Client: A tyrosine sits in a loop of this target, with an aspartate nearby on either side, and my nanobody docks against it in the model. The protein is an Imm33-like domain-containing protein from Pseudomonadota.

The target sequence is: MNINEIQANICLKFGSDLCEIDPNGKIGIALASLNLSPIYGVRVKPENGTEGWYIWAGERSDEHDFFQPVHAAHIIDLLPEAAPYLALEPGYKFIIDRDGYEDVWRDEEGGVLSNNKDLN

The starting nanobody is: QVQLQESGGGLVAAGGSLRLSCAASGNVSSIVAMGWYRQAPGKERELVASIFRAGRTNYADSVKGRFTISRDNAKNTVYLAMASLKPEDTAVYYCAAALELRSYGFVLRESEYDYWGQGTQVTVSS

This is the structural model for those sequences.
Amino acid sequence: MNINEIQANICLKFGSDLCEIDPNGKIGIALASLNLSPIYGVRVKPENGTEGWYIWAGERSDEHDFFQPVHAAHIIDLLPEAAPYLALEPGYKFIIDRDGYEDVWRDEEGGVLSNNKDLN
Amino acid sequence: QVQLQESGGGLVAAGGSLRLSCAASGNVSSIVAMGWYRQAPGKERELVASIFRAGRTNYADSVKGRFTISRDNAKNTVYLAMASLKPEDTAVYYCAAALELRSYGFVLRESEYDYWGQGTQVTVSS
Repeated sequence: MNINEIQANICLKFGSDLCEIDPNGKIGIALASLNLSPIYGVRVKPENGTEGWYIWAGERSDEHDFFQPVHAAHIIDLLPEAAPYLALEPGYKFIIDRDGYEDVWRDEEGGVLSNNKDLN
Repeated sequence: QVQLQESGGGLVAAGGSLRLSCAASGNVSSIVAMGWYRQAPGKERELVASIFRAGRTNYADSVKGRFTISRDNAKNTVYLAMASLKPEDTAVYYCAAALELRSYGFVLRESEYDYWGQGTQVTVSS
């Protein structure tokens, strides 16, 4: 099953419209800690060439350089565990790990990152 | 904007059982984890058990095998079933809820819980 089919299945499973990412669009990712657990994702409204995703593992930092911009196409290599979730529409969050924990939901009030992060 | 209401505390003989309940209201869709803490007189508040939204649980060593945390997502309620109670379990039990997406290893520090209930007294007599 290719990644597009996997992403569509995740959107169906969790009641999301399919919001495919532009592979050349940017996401924020905390590169220094990707081997940690759990893995968190939050999608805010895309702006300024971003797809709106912020992804990290383990503890989150408020340092301005905690998230690094990467092109979304690189996620399959950098953090393949997160790739299935990247077509979830803005407003979705996830918590996953490598041992079968999966929590995906939409937060109408916005998440911790929903209005205050810019990838620059 | 989360309110937590504990219930189910009381006096019970050693070896007995109680079930605590914590009903959450307000912006409950943002809660990622809930937990039970307890504080005995003269002691620091300590974690008893915690549960993440999708069911991952943690327990203090002192209560493993005797206490069970569970949640009813439809009611936004978390339960602590306490069995084989000992006098050492006597404490005020507090419900707590976290909105933070930053736990390491599914373990939240006490300071990462954003909302707290008023507490319910559990007293275990000899």

Consultant: That is target Y101, between D97 and D103. I number each chain sequentially, without an antibody scheme. Every structure and outcome here is a model prediction, and experiments might disagree. Each round is compared with the incumbent, the best design so far.

Client: Does the binder mutation R56->M, in CDR2, hurt binding?

Consultant: Yes, predicted binding falls sharply. R56 forms a salt bridge with target D97 and rests against target Y101. With methionine, the model finds no reliable way to dock the binder. Methionine keeps a long, flexible side chain but has no charge, so the lost pairing is the likely cause.

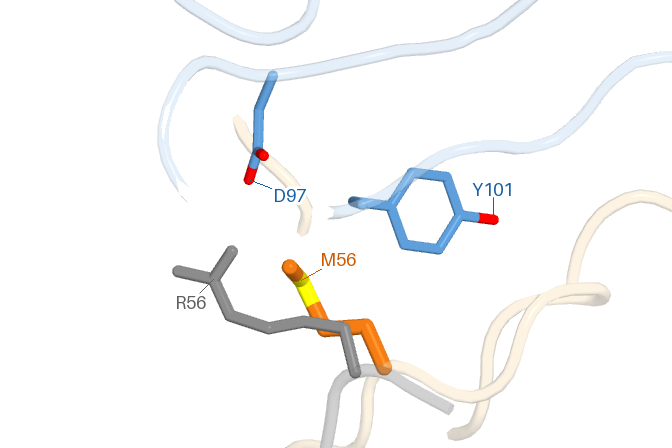
R56->M beside target D97 and Y101, with the old side chain gray, the new one orange and the target's residues blue. The close-ups each come from a single predicted structure, whose polar contacts are dashed; only those that persist from model to model count as bonds in the text.

Client: Imagine a binder that differs from the incumbent only by R53->Y. How does its affinity compare?

Consultant: It is predicted to be much lower. This CDR2 arginine lies against target D103 and W105 and makes a salt bridge to the aspartate. The variant's placement is uncertain, but tyrosine presumably cannot replace that charge, however well a ring might suit the tryptophan.

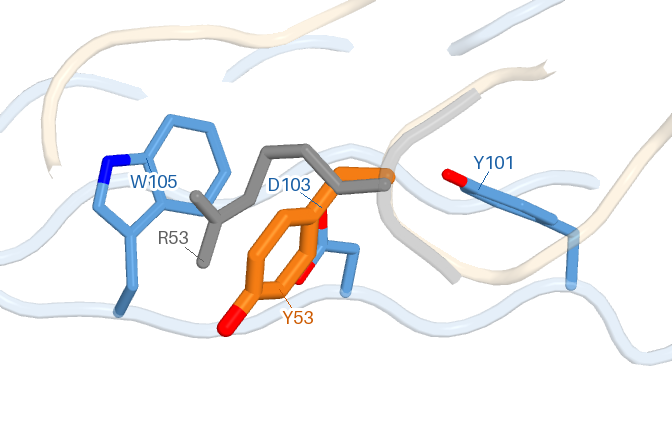
R53->Y, overlaid on the earlier design's pose, with target Y101, D103 and W105.

Client: Tell me whether F106->R, in CDR3, helps or hurts.

Consultant: It hurts predicted binding. F106 nestles among target P38, I95, D97 and Y101, and the variant has no dependable pose. Despite the nearby aspartate, this patch is mostly nonpolar and probably suits a ring better than a charge.

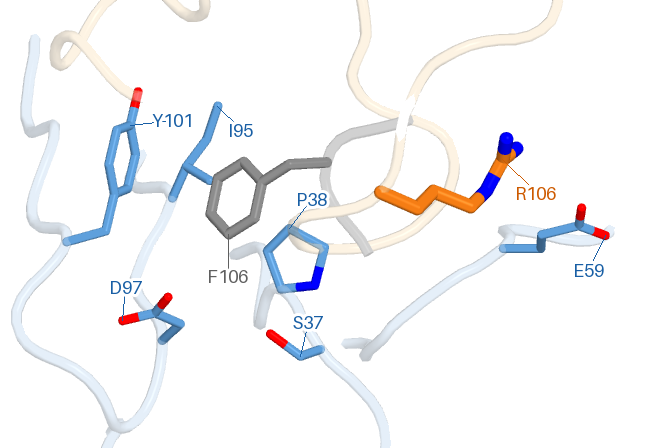
R102's loop neighbour F106->R, overlaid on the earlier design's pose, with target P38, I95, D97 and Y101.

Client: Is the R56->H version a better binder than the incumbent?

Consultant: No, it is predicted to be poorer, though the drop is smaller than with methionine. Again the model cannot place the binder with confidence. Histidine is shorter than arginine and mostly neutral, so it too would be a poor partner for target D97.

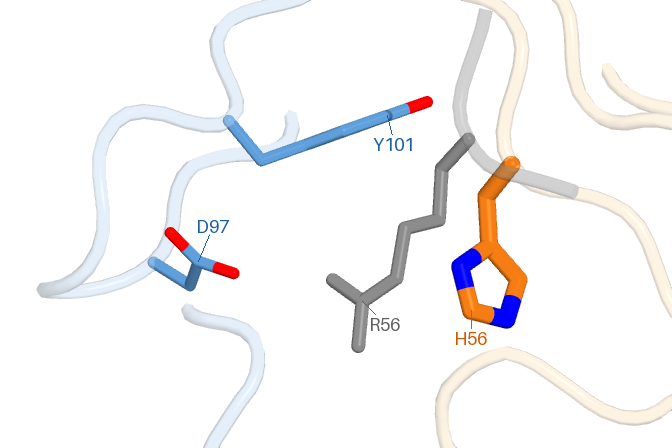
R56->H near target D97 and Y101.

Client: Does R109->L weaken binding?

Consultant: Yes, greatly, in the prediction. R109 in CDR3 forms a salt bridge with target E59, and the leucine variant has no convincing docked arrangement. Leucine cannot pair with a carboxylate, and it also leaves binder E112 near that like-charged glutamate with less positive charge to offset it. Either could contribute.

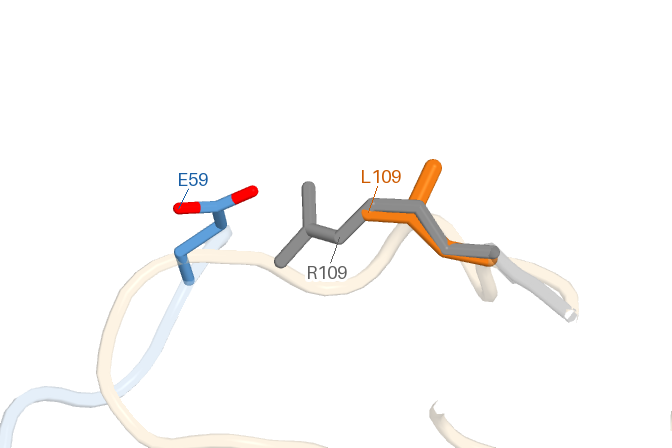
R109->L, overlaid on the earlier design's pose, with target E59.

Client: Suppose the only change is F106->G. What happens to affinity?

Consultant: The computed affinity is far lower, and the pose becomes unreliable. Glycine removes the whole side chain that meets target P38, I95, D97 and Y101, and may loosen CDR3 as well. Together with the arginine result, this suggests that the position needs nonpolar bulk.

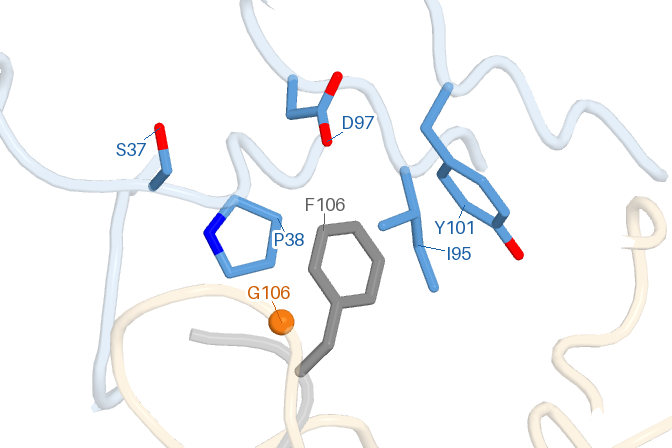
F106->G with target S37, P38, I95, D97 and Y101.

Client: Does V32->W, in CDR1, help or hurt?

Consultant: The model says it hurts. Valine sits against target I95 and W105, while the tryptophan variant yields no trustworthy complex. Both residues are hydrophobic, so I suspect that the indole is too large for the space.

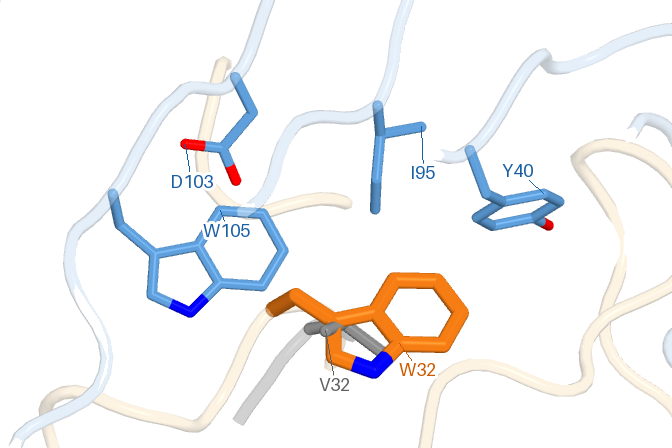
V32->W with target Y40, I95, D103 and W105.

Client: Would A54->P make a better binder?

Consultant: No, a much poorer one by prediction. A54 in CDR2 touches target Y101 and D103, and its backbone hydrogen-bonds to that tyrosine. No clear pose emerges with proline, which lacks an amide hydrogen and restricts the backbone. It may disrupt that bond or fit badly in close quarters.

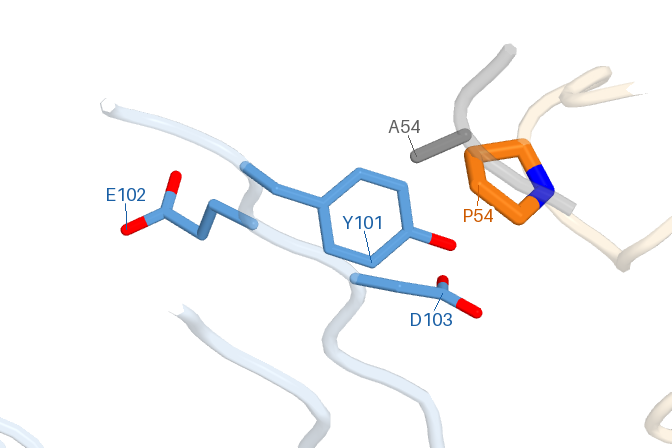
A54->P beside target Y101, E102 and D103.

Client: Does L101->M, in the binder's CDR3, hurt binding?

Consultant: No, it is predicted to help. Leucine packs against target Y40, W56, I95 and W105, with a backbone hydrogen bond to W56. Methionine keeps that bond and the aromatic contacts, and trades I95 for V42 and K93. Its longer, unbranched chain seems to reach further into this pocket on the target's strands. This design becomes the incumbent.

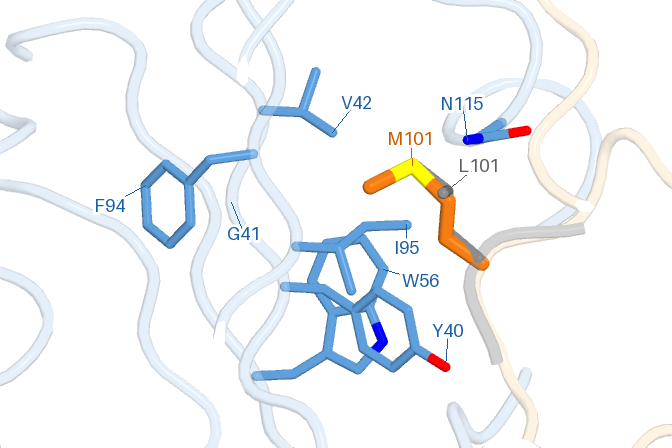
L101->M among target Y40, G41, V42, W56, F94 and I95.

Client: Picture that incumbent with F52->W in CDR2. How does affinity compare?

Consultant: It is modelled as higher. Both rings lie against target I95 and Y101. Elsewhere, binder R53 gains a backbone hydrogen bond to Y101 and binder M101 picks up I95, while binder R102 loses a hydrogen bond to the backbone of target R60. The larger ring may cover the same patch more fully and settle its neighbours. W52 joins M101 in the incumbent.

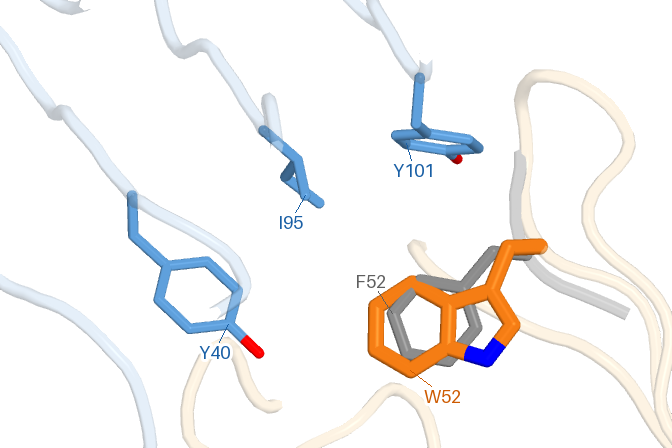
F52->W with target Y40, I95 and Y101.

Client: Tell me whether R53->V helps or hurts.

Consultant: It badly hurts predicted binding, and the docking is uncertain. Valine can neither form the salt bridge to target D103 nor stretch along target W105 as arginine does. As with tyrosine, the missing charge is a plausible explanation.

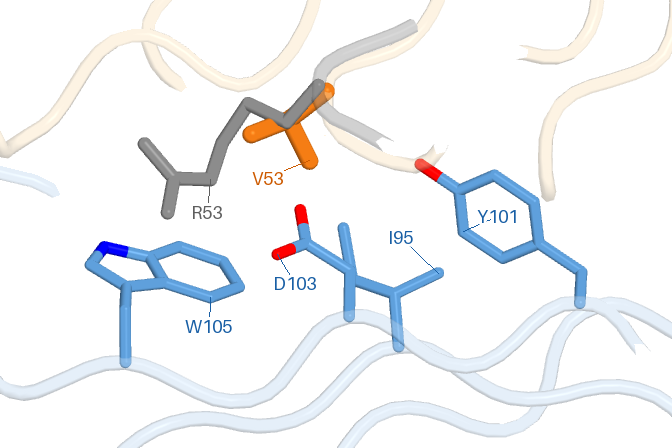
R53->V, overlaid on the earlier design's pose, with target I95, Y101, D103 and W105.

Client: Is the A54->L version better than the incumbent?

Consultant: No, it is predicted to bind far more weakly. Leucine keeps alanine's backbone bond to target Y101 and its packing on Y101 and D103. Binder R53 loses its backbone bond to that tyrosine, while binder E100 gains a salt bridge with target R60. Those shifts do not readily explain so large a drop, though both leucine and proline are consistent with a spot that prefers a small residue.

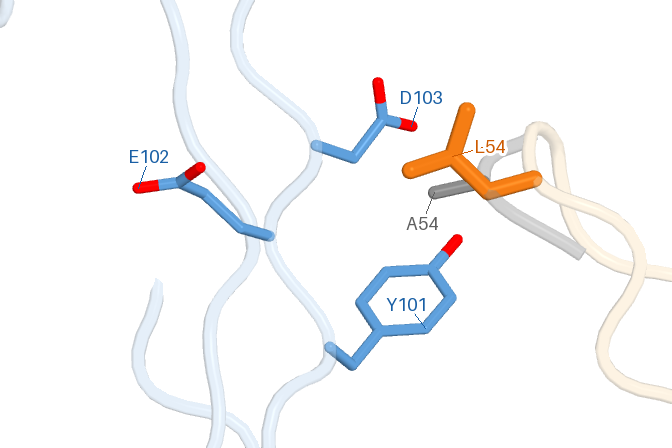
A54->L beside target Y101, E102 and D103.

Client: Does the CDR3 pair S103->W/Y104->R hurt binding?

Consultant: No, predicted binding improves greatly. W103 keeps serine's backbone hydrogen bond to target Y40 and adds packing against target E59. R104 keeps tyrosine's contact with target L36 and also reaches G58. Binder M101 and R102 gain hydrogen bonds to target R60, including one between backbones. Meanwhile, binder S29 and S30 lose hydrogen bonds to target D107, and binder R109 loses its bridge to E59.

CDR3 appears to sit more snugly along the target loop from G58 to R60, but I cannot credit either mutation alone. Both go into the incumbent.

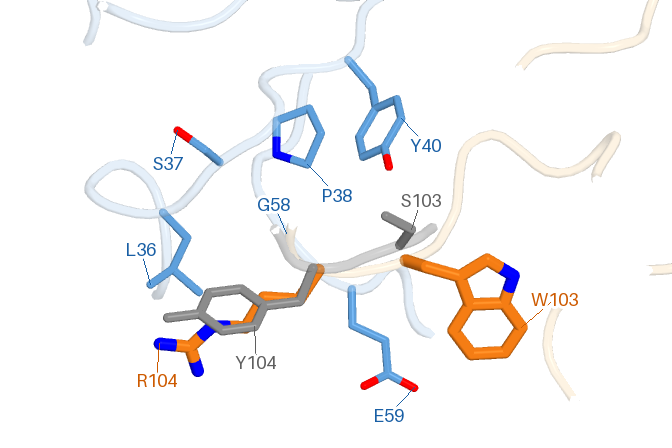
S103->W/Y104->R with target L36, S37, P38, Y40, G58 and E59.

Client: Imagine adding M101->V/F106->M. Where does affinity end up?

Consultant: Far below the incumbent's, as computed. Valine still touches target Y40, W56, I95 and W105, but loses V42, K93 and the backbone bonds to W56 and R60. M106 keeps target P38 and Y101 but loses D97. A short, branched residue probably underfills the pocket, and methionine lacks phenylalanine's flat face. How the loss divides between them is unknown.

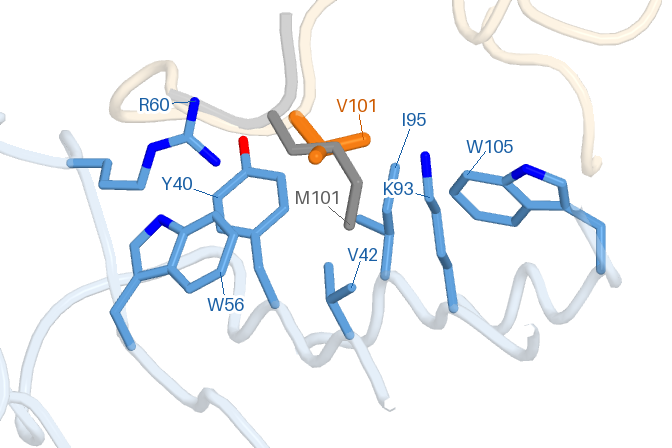
M101->V with target Y40, V42, W56, R60, K93, I95 and W105.

Client: Does R53->H/R102->K help or hurt?

Consultant: It hurts heavily in the model, leaving no credible pose. R53 is the partner of target D103. R102, in CDR3, forms a salt bridge with target D62, and packs and hydrogen-bonds with target R60 despite their like charges. Lysine keeps the charge but lacks arginine's flat, hydrogen-bonding tip. The other replacements of R53 suggest that histidine could be enough to explain the loss, so lysine's own effect stays open.

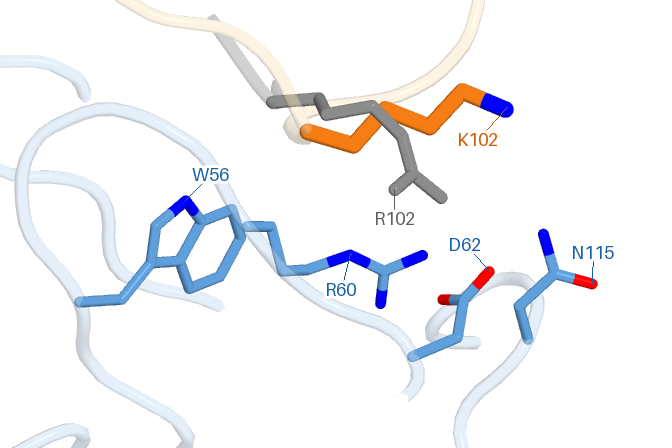
R102->K with target W56, R60, D62 and N115.

Client: Is the S29->T version, in CDR1, a better binder?

Consultant: No, the two are predicted to be on par. Serine only grazes target W105 and D107, while threonine makes a backbone hydrogen bond to W105. A conservative change at the rim seems to matter little, and the incumbent stays.

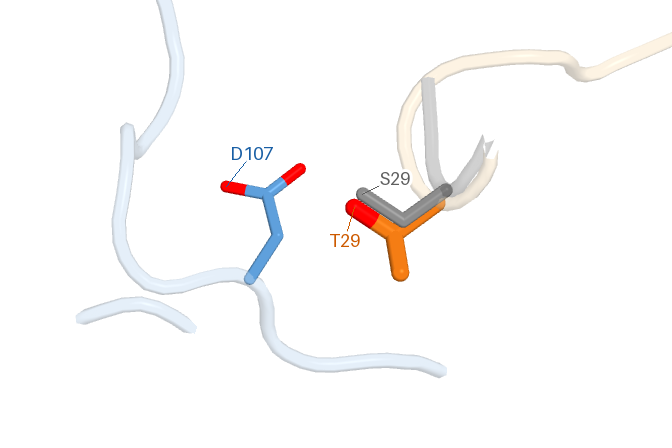
S29->T near target D107.

Client: Which design comes out best overall?

Consultant: The one carrying F52->W/L101->M/S103->W/Y104->R. It is predicted to bind far better than the start, with a confidently modelled interface.

Its sequence is: QVQLQESGGGLVAAGGSLRLSCAASGNVSSIVAMGWYRQAPGKERELVASIWRAGRTNYADSVKGRFTISRDNAKNTVYLAMASLKPEDTAVYYCAAALEMRWRGFVLRESEYDYWGQGTQVTVSS

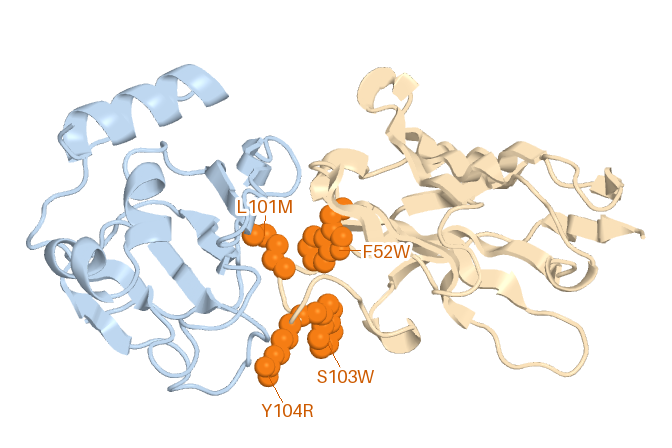
The whole final complex, with the target pale blue, the binder pale orange and the side chains that differ from the start as orange spheres.

Client: So what does this target want from a binder?

Consultant: The predictions favor a hydrophobic centre bordered by arginines. At binder position 101, they favor long, flexible methionine in the pocket lined by target Y40, V42, W56, K93, I95 and W105. Aromatic W52 and F106 cover target P38 and Y101, while compact V32 and A54 suit what look like tight spaces.

Around that centre, they favor binder R53 against target D103 and binder R56 against target D97. Binder R102 pairs with target D62, though no mutation tests it alone. W103 and R104 are favored together, in a CDR3 whose backbone hydrogen-bonds to target S37, Y40, W56 and R60. Position 29 tolerates serine or threonine.

They argue against removing the charge at 53 or 56, adding bulk at 32, placing proline or leucine at 54, and giving up the ring at 106. Leucine at 109 is also disfavored in the starting design, although that arginine's salt bridge is absent from the final model.